# Stepwise edits to a minibinder against Protein Smg homolog

The target is Protein Smg homolog from Pseudomonadota.

Target sequence: MKQHMMDVLVYVFENYMTEQYNLKKSGHRQLIINGLQQIGFHPGLIEEALLWLQQVSRTSDDLIQQSASGLRYYSQKEQQILGYEGIEFIDYLMAQHILDNHSRELLIDGLLYLKADNIEVDDLQWLALIILFSQPDQEQAFVDLERLLFDPTEIREH

Starting minibinder sequence: MSKRDQILQIKMRHSGILFRYARENGMPRKDLYRALYLIGRIVRGNDDPEEVERKLEALLAEVKS

All structures and binding outcomes described here are predicted by computation, and none has been measured.

## 1. Positions 23 and 36

Changing binder Arg23 to Leu and Leu36 to His gives a design that ranks lower than the start. In helix 1, Leu23 gains nonpolar contact with target Phe41 but cannot keep arginine's hydrogen bond to the backbone of target Ile39. In helix 2, His36 meets target Trp126. The pose shifts, and binder Lys11 loses its salt bridge to target Glu19. Either edit could be responsible, and neither is kept.

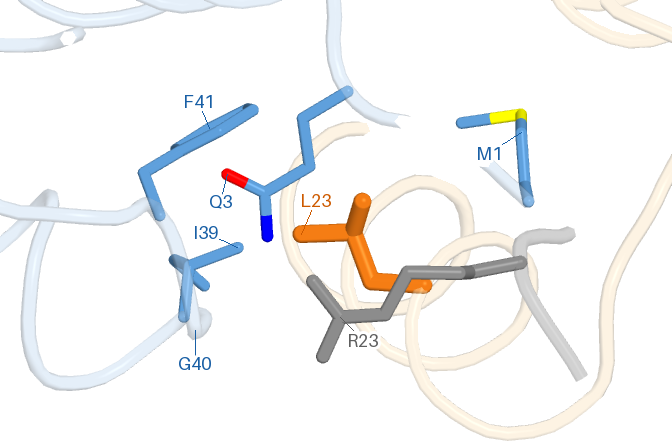
Binder Arg23 to Leu, with the old side chain in gray, the new one in orange, and target Met1, Gln3, Ile39, Gly40 and Phe41 in blue. The close-ups each come from a single predicted structure, whose polar contacts are dashed; only those that persist from model to model count as bonds in the text.

## 2. Positions 36 and 55

Leu36 to Val, paired with Lys55 to Glu, is computed to be unfavorable. Val36 settles against target Val10 and Glu14, which leucine only grazed, while position 55 in helix 3 gives up a faint contact with target His158. Binder Tyr37 also loses its hydrogen bond to target Glu146, which may outweigh the added packing. The start remains the best design so far.

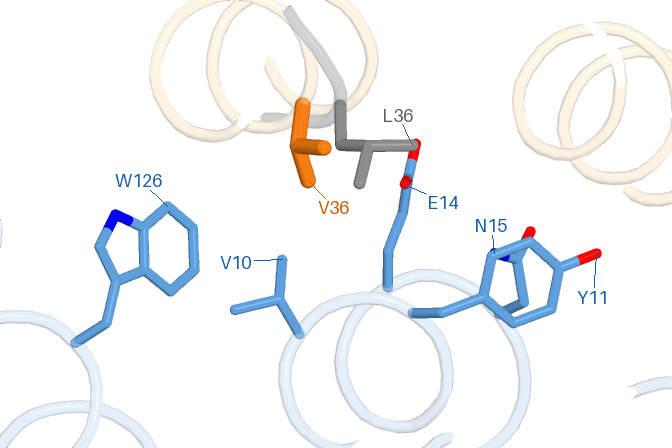
Binder Leu36 to Val beside target Val10, Tyr11, Glu14, Asn15 and Trp126.

## 3. Positions 16 and 20

With Gly16 to Glu and Arg20 to Leu, both in helix 1, the ranking is essentially unchanged. Glu16 rests against target Ile39, which Leu20 only skims, but the salt bridge from binder Lys11 to target Glu19 disappears. Gains and losses may cancel, and the edits are not carried forward.

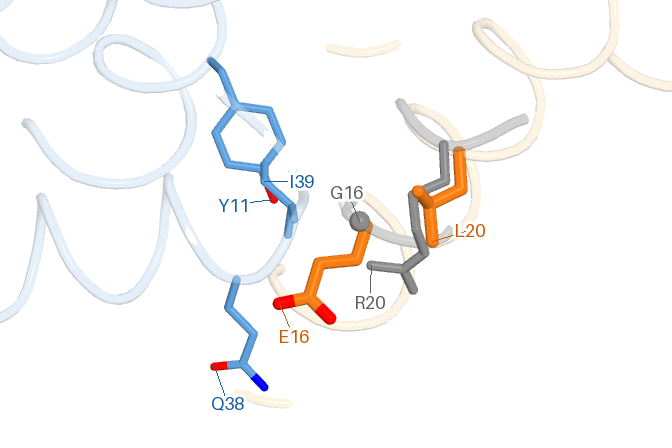
Binder Gly16 to Glu and Arg20 to Leu near target Tyr11, Gln38 and Ile39.

## 4. Positions 33 and 58

The variant carrying Tyr33 to Arg and Ala58 to Asn ranks lower and is set aside. From helix 2, Tyr33 lies against target Met6, Val10 and Trp126 and hydrogen-bonds to the side chain and backbone of target Asp7. Arginine trades those bonds for salt bridges to target Asp7, Asp122 and Asp123, while binder Arg29 loses its own to target Glu120 and Asp123. The arginines may be competing for one acidic patch. Position 58, in helix 3, makes no lasting contact either way.

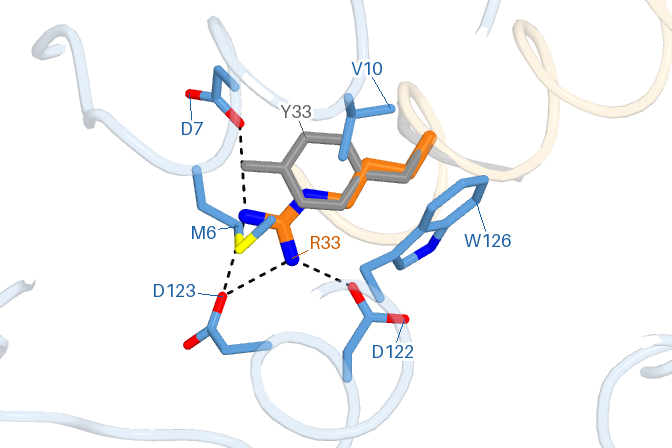
Binder Tyr33 to Arg among target Met6, Asp7, Val10, Asp122, Asp123 and Trp126.

## 5. Positions 8 and 34

Leu8 to Gln together with Arg34 to Tyr is computed to be about neutral. In helix 1, Gln8 lies against target Glu19 as leucine did, although binder Arg4 loses its salt bridge to that residue. In helix 2, Tyr34 makes fuller contact with target Phe150 than arginine did. The pair is not adopted.

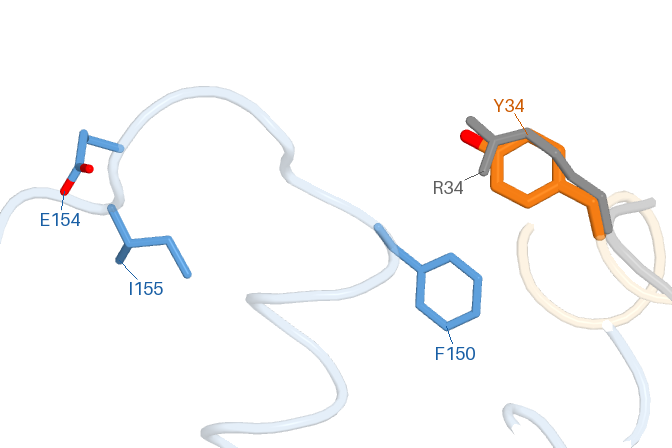
Binder Arg34 to Tyr near target Phe150, Glu154 and Ile155.

## 6. Positions 15 and 26

After Ser15 to Tyr and Gly26 to Met, the design ranks far lower, and both edits are dropped. Ser15, in helix 1, sits against target Tyr11 and hydrogen-bonds to target Asn15, whereas Gly26 lies in a loop without stable target contact. The variant cannot be placed reliably, so its contacts are unknown. Crowding by a large ring in the space of a serine is plausible, but the loop edit may also matter.

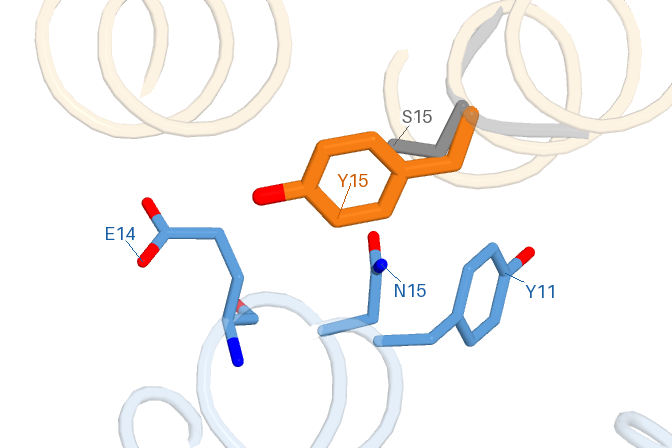
Binder Ser15 to Tyr, laid onto the earlier design's pose, with target Tyr11, Glu14 and Asn15.

## 7. Position 37

Tyr37 to Ile, made alone, is computed to be strongly unfavorable and is discarded. This helix 2 tyrosine contacts target Trp126 and Phe150 and hydrogen-bonds to target Glu146. With isoleucine, no dependable binding mode is predicted. A shorter, branched side chain with no hydroxyl probably cannot serve both the aromatic patch and the carboxylate.

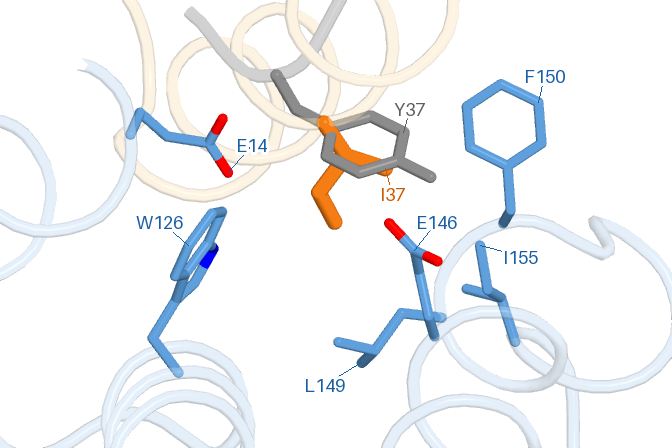
Binder Tyr37 to Ile with nearby target residues, including Glu14, Trp126, Glu146 and Phe150.

## 8. Position 34

On its own, Arg34 to Tyr ranks higher, giving a new best design so far. Arginine only brushed target Phe150 and Glu154, whereas tyrosine rests against Phe150, and this aromatic contact likely explains the gain. Comparison with step 5 suggests that Leu8 to Gln offset the benefit there.

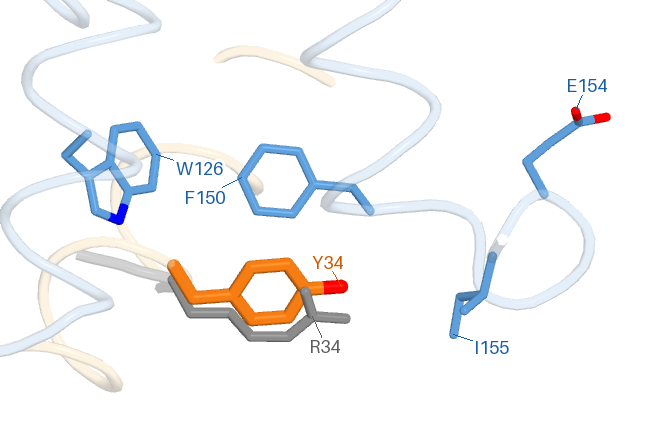
Binder Arg34 to Tyr beside target Trp126, Phe150, Glu154 and Ile155.

## 9. Position 12

Shortening Met12 to Ala is computed to be unfavorable relative to the best design so far. Methionine reaches from helix 1 to target Asn15 and Tyr16, while alanine makes only glancing contact with target Tyr11 and Asn15. The position appears to need enough length to reach Tyr16, and methionine stays.

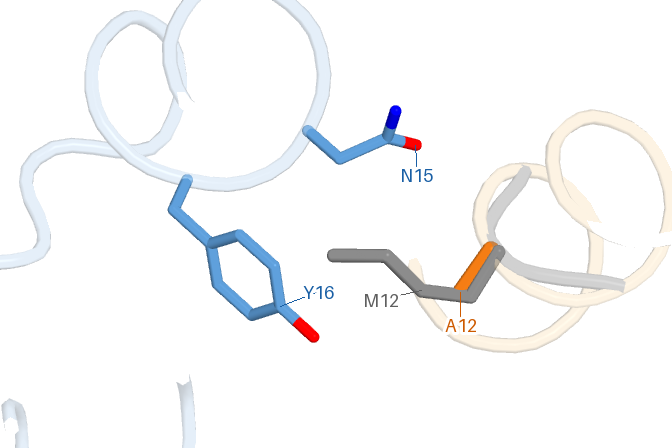
Binder Met12 to Ala next to target Asn15 and Tyr16.

## 10. Positions 19 and 20

Combining Phe19 to Met with Arg20 to Ile yields a design that ranks higher, and both helix 1 edits are carried forward. Phe19 contacted target Asp7, Tyr11 and Phe41; methionine keeps the aromatic partners and exchanges Asp7 for target Ile39. Its flexible chain may fit this largely nonpolar patch better. Ile20 only grazes Ile39, as arginine did, but the effects of the edits cannot be separated.

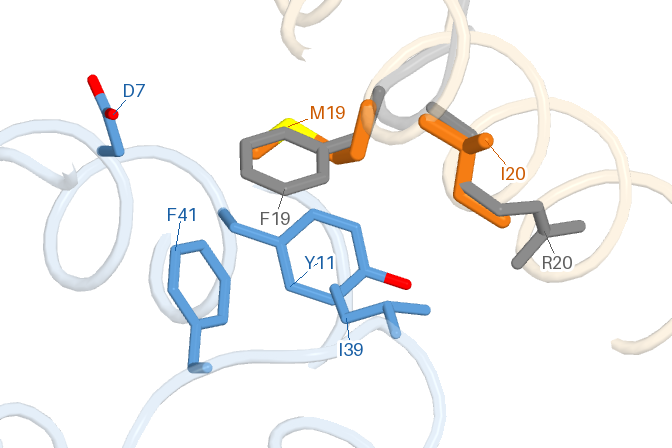
Binder Phe19 to Met and Arg20 to Ile with target Asp7, Tyr11, Ile39 and Phe41.

## 11. Positions 20 and 33

Ile20 to Leu with Tyr33 to Glu ranks far lower, so neither is retained. The prediction no longer settles on a trustworthy complex. The exchange at position 20 is conservative and peripheral, which makes Glu33 the likelier cause: it removes the ring lying against target Met6, Val10 and Trp126 and would put a negative charge near target Asp7 and Asp123.

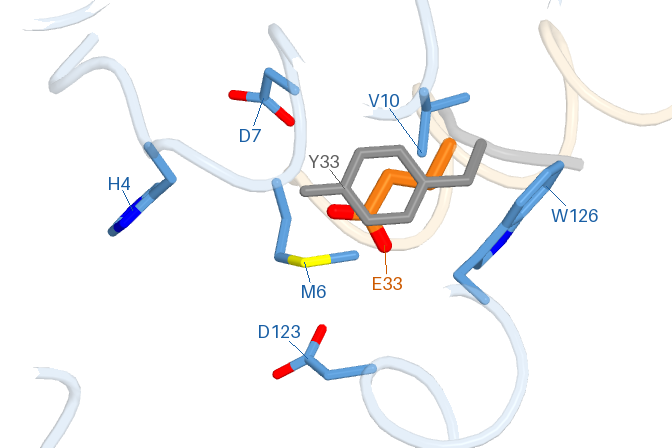
Binder Tyr33 to Glu among target His4, Met6, Asp7, Val10, Asp123 and Trp126.

## 12. Positions 29 and 36

The helix 2 edits Arg29 to Leu and Leu36 to Ile are together computed to be highly unfavorable, and are not kept. Arg29 forms salt bridges with target Glu120 and Asp123 and a hydrogen bond to the backbone of target Asn118, none of which a leucine side chain can supply. Isoleucine might also disturb the contact of Leu36 with target Tyr11. The variant's placement is too uncertain to confirm either explanation.

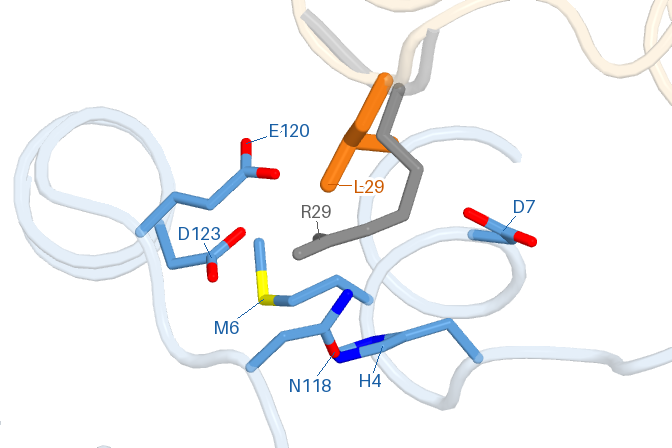
Binder Arg29 to Leu, laid onto the earlier design's pose, with target residues including His4, Asn118, Glu120 and Asp123.

## 13. Positions 12 and 40

Met12 to Leu plus Gly40 to Ser is computed to be favorable, and this variant becomes the best design so far. Methionine, which by this stage contacts target Tyr16 and Tyr21, gives way to a leucine lying against target Asn15 and Tyr16. In helix 2, Ser40 hydrogen-bonds to target Glu14, which glycine scarcely reached. Binder Lys11 also gains packing with target Asn15 and Glu19. The new hydrogen bond is a plausible contributor, though neither edit is tested alone.

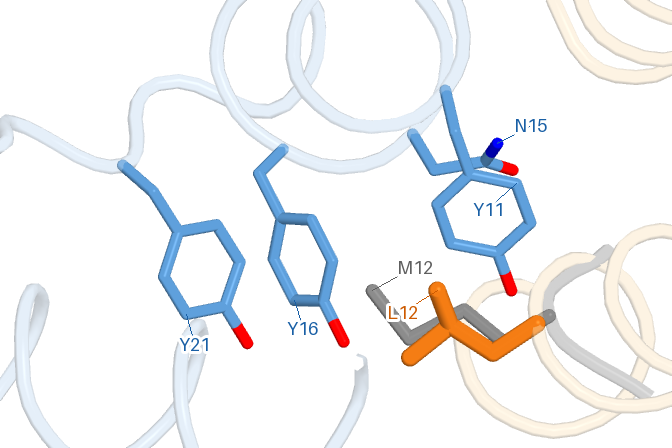
Binder Met12 to Leu near target Tyr11, Asn15, Tyr16 and Tyr21.

## 14. Positions 11 and 33

Introducing Lys11 to Leu and Tyr33 to Trp makes the design rank far lower, and the pair is rejected. In helix 1, Lys11 forms a salt bridge with target Glu19 and hydrogen-bonds to the backbone of target Glu14; leucine lacks its amine. Tryptophan is aromatic but bulkier than tyrosine, and may not reproduce the bonds to target Asp7. With no reliable model of the complex, either edit or both could be the cause.

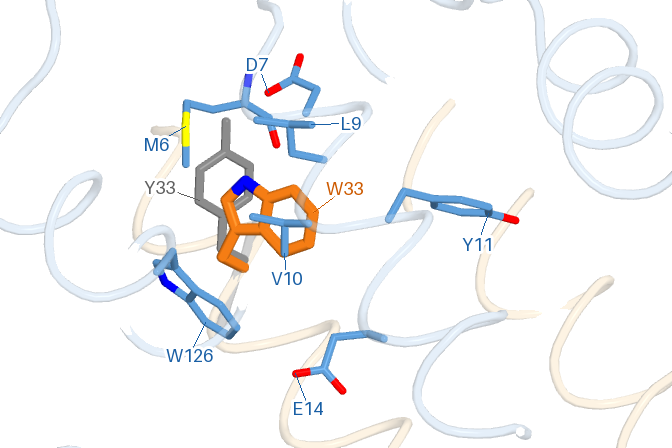
Binder Tyr33 to Trp, laid onto the earlier design's pose, with target residues including Met6, Asp7, Val10 and Trp126.

## 15. Positions 11 and 44

Lys11 to Trp alongside Arg44 to Asp is computed to be very unfavorable, leaving the best design so far unchanged. Tryptophan removes the charge that pairs with target Glu19. Loop residue Arg44 forms a salt bridge with target Glu146, which aspartate would be expected to repel. The variant has no well-defined position on the target, plausibly because both edits reduce charge complementarity.

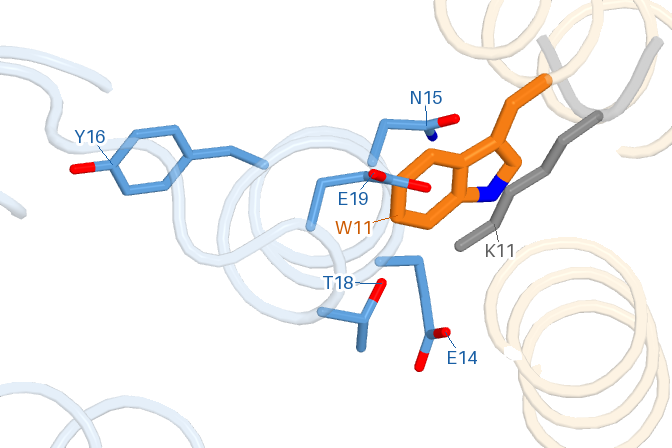
Binder Lys11 to Trp beside target Glu14, Asn15, Tyr16, Thr18 and Glu19.

## 16. Positions 12 and 37

With Leu12 to Val and Tyr37 to Phe, the design ranks lower and is not taken forward. The shorter valine keeps contact with target Tyr16 but loses target Asn15. Phe37 still meets target Trp126, Glu146 and Phe150, but loses the hydrogen bond to Glu146 and the contact with target Glu14. Either edit may contribute; the milder decline than in step 7 suggests that the ring itself has value.

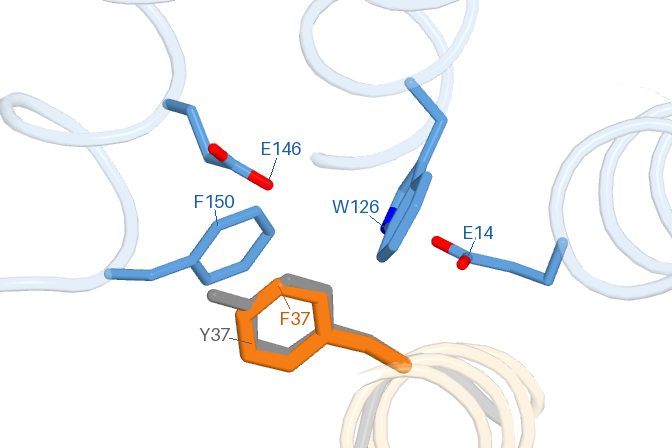
Binder Tyr37 to Phe with target Glu14, Trp126, Glu146 and Phe150.

## The resulting design

The best design overall comes from step 13 and ranks far higher than the start, with a confidently predicted interface. It carries Met12 to Leu, Phe19 to Met, Arg20 to Ile, Arg34 to Tyr and Gly40 to Ser.

Final sequence: MSKRDQILQIKLRHSGILMIYARENGMPRKDLYYALYLISRIVRGNDDPEEVERKLEALLAEVKS

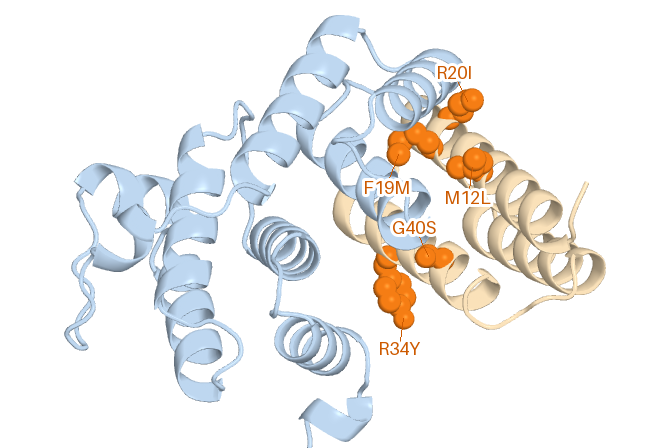
The whole final complex, with the target in pale blue, the binder in pale orange, and side chains that differ from the start as orange spheres.

## What the target wants from a binder

The predictions favor tyrosines along binder helix 2. Tyr33 and Tyr37 each combine ring contact around target Trp126 with hydrogen bonding, to target Asp7 and Glu146 respectively, and Tyr34 adds contact with target Phe150. Single edits support positions 34 and 37, whereas the evidence for position 33 comes from paired edits.

On helix 1, they favor medium-sized nonpolar side chains: leucine or methionine at position 12, reaching target Tyr16, and methionine at position 19, among target Tyr11, Ile39 and Phe41. Small hydroxyl-bearing residues appear to suit positions 15 and 40, opposite target Asn15 and Glu14. Around this core, the preferred design pairs binder Lys11, Arg29, Lys30 and Arg44 with target Glu19, Asp123, Asp122 and Glu146, respectively, while binder Arg23 bonds to the backbone of target Ile39.

The predictions most directly disfavor isoleucine at binder position 37 and alanine at position 12. Paired edits also argue, less conclusively, against replacing Tyr33, adding bulk at position 15, and removing or reversing the positive charges at positions 11, 23, 29 and 44. New contacts tend to be favored when the existing hydrogen bonds and salt bridges survive alongside them.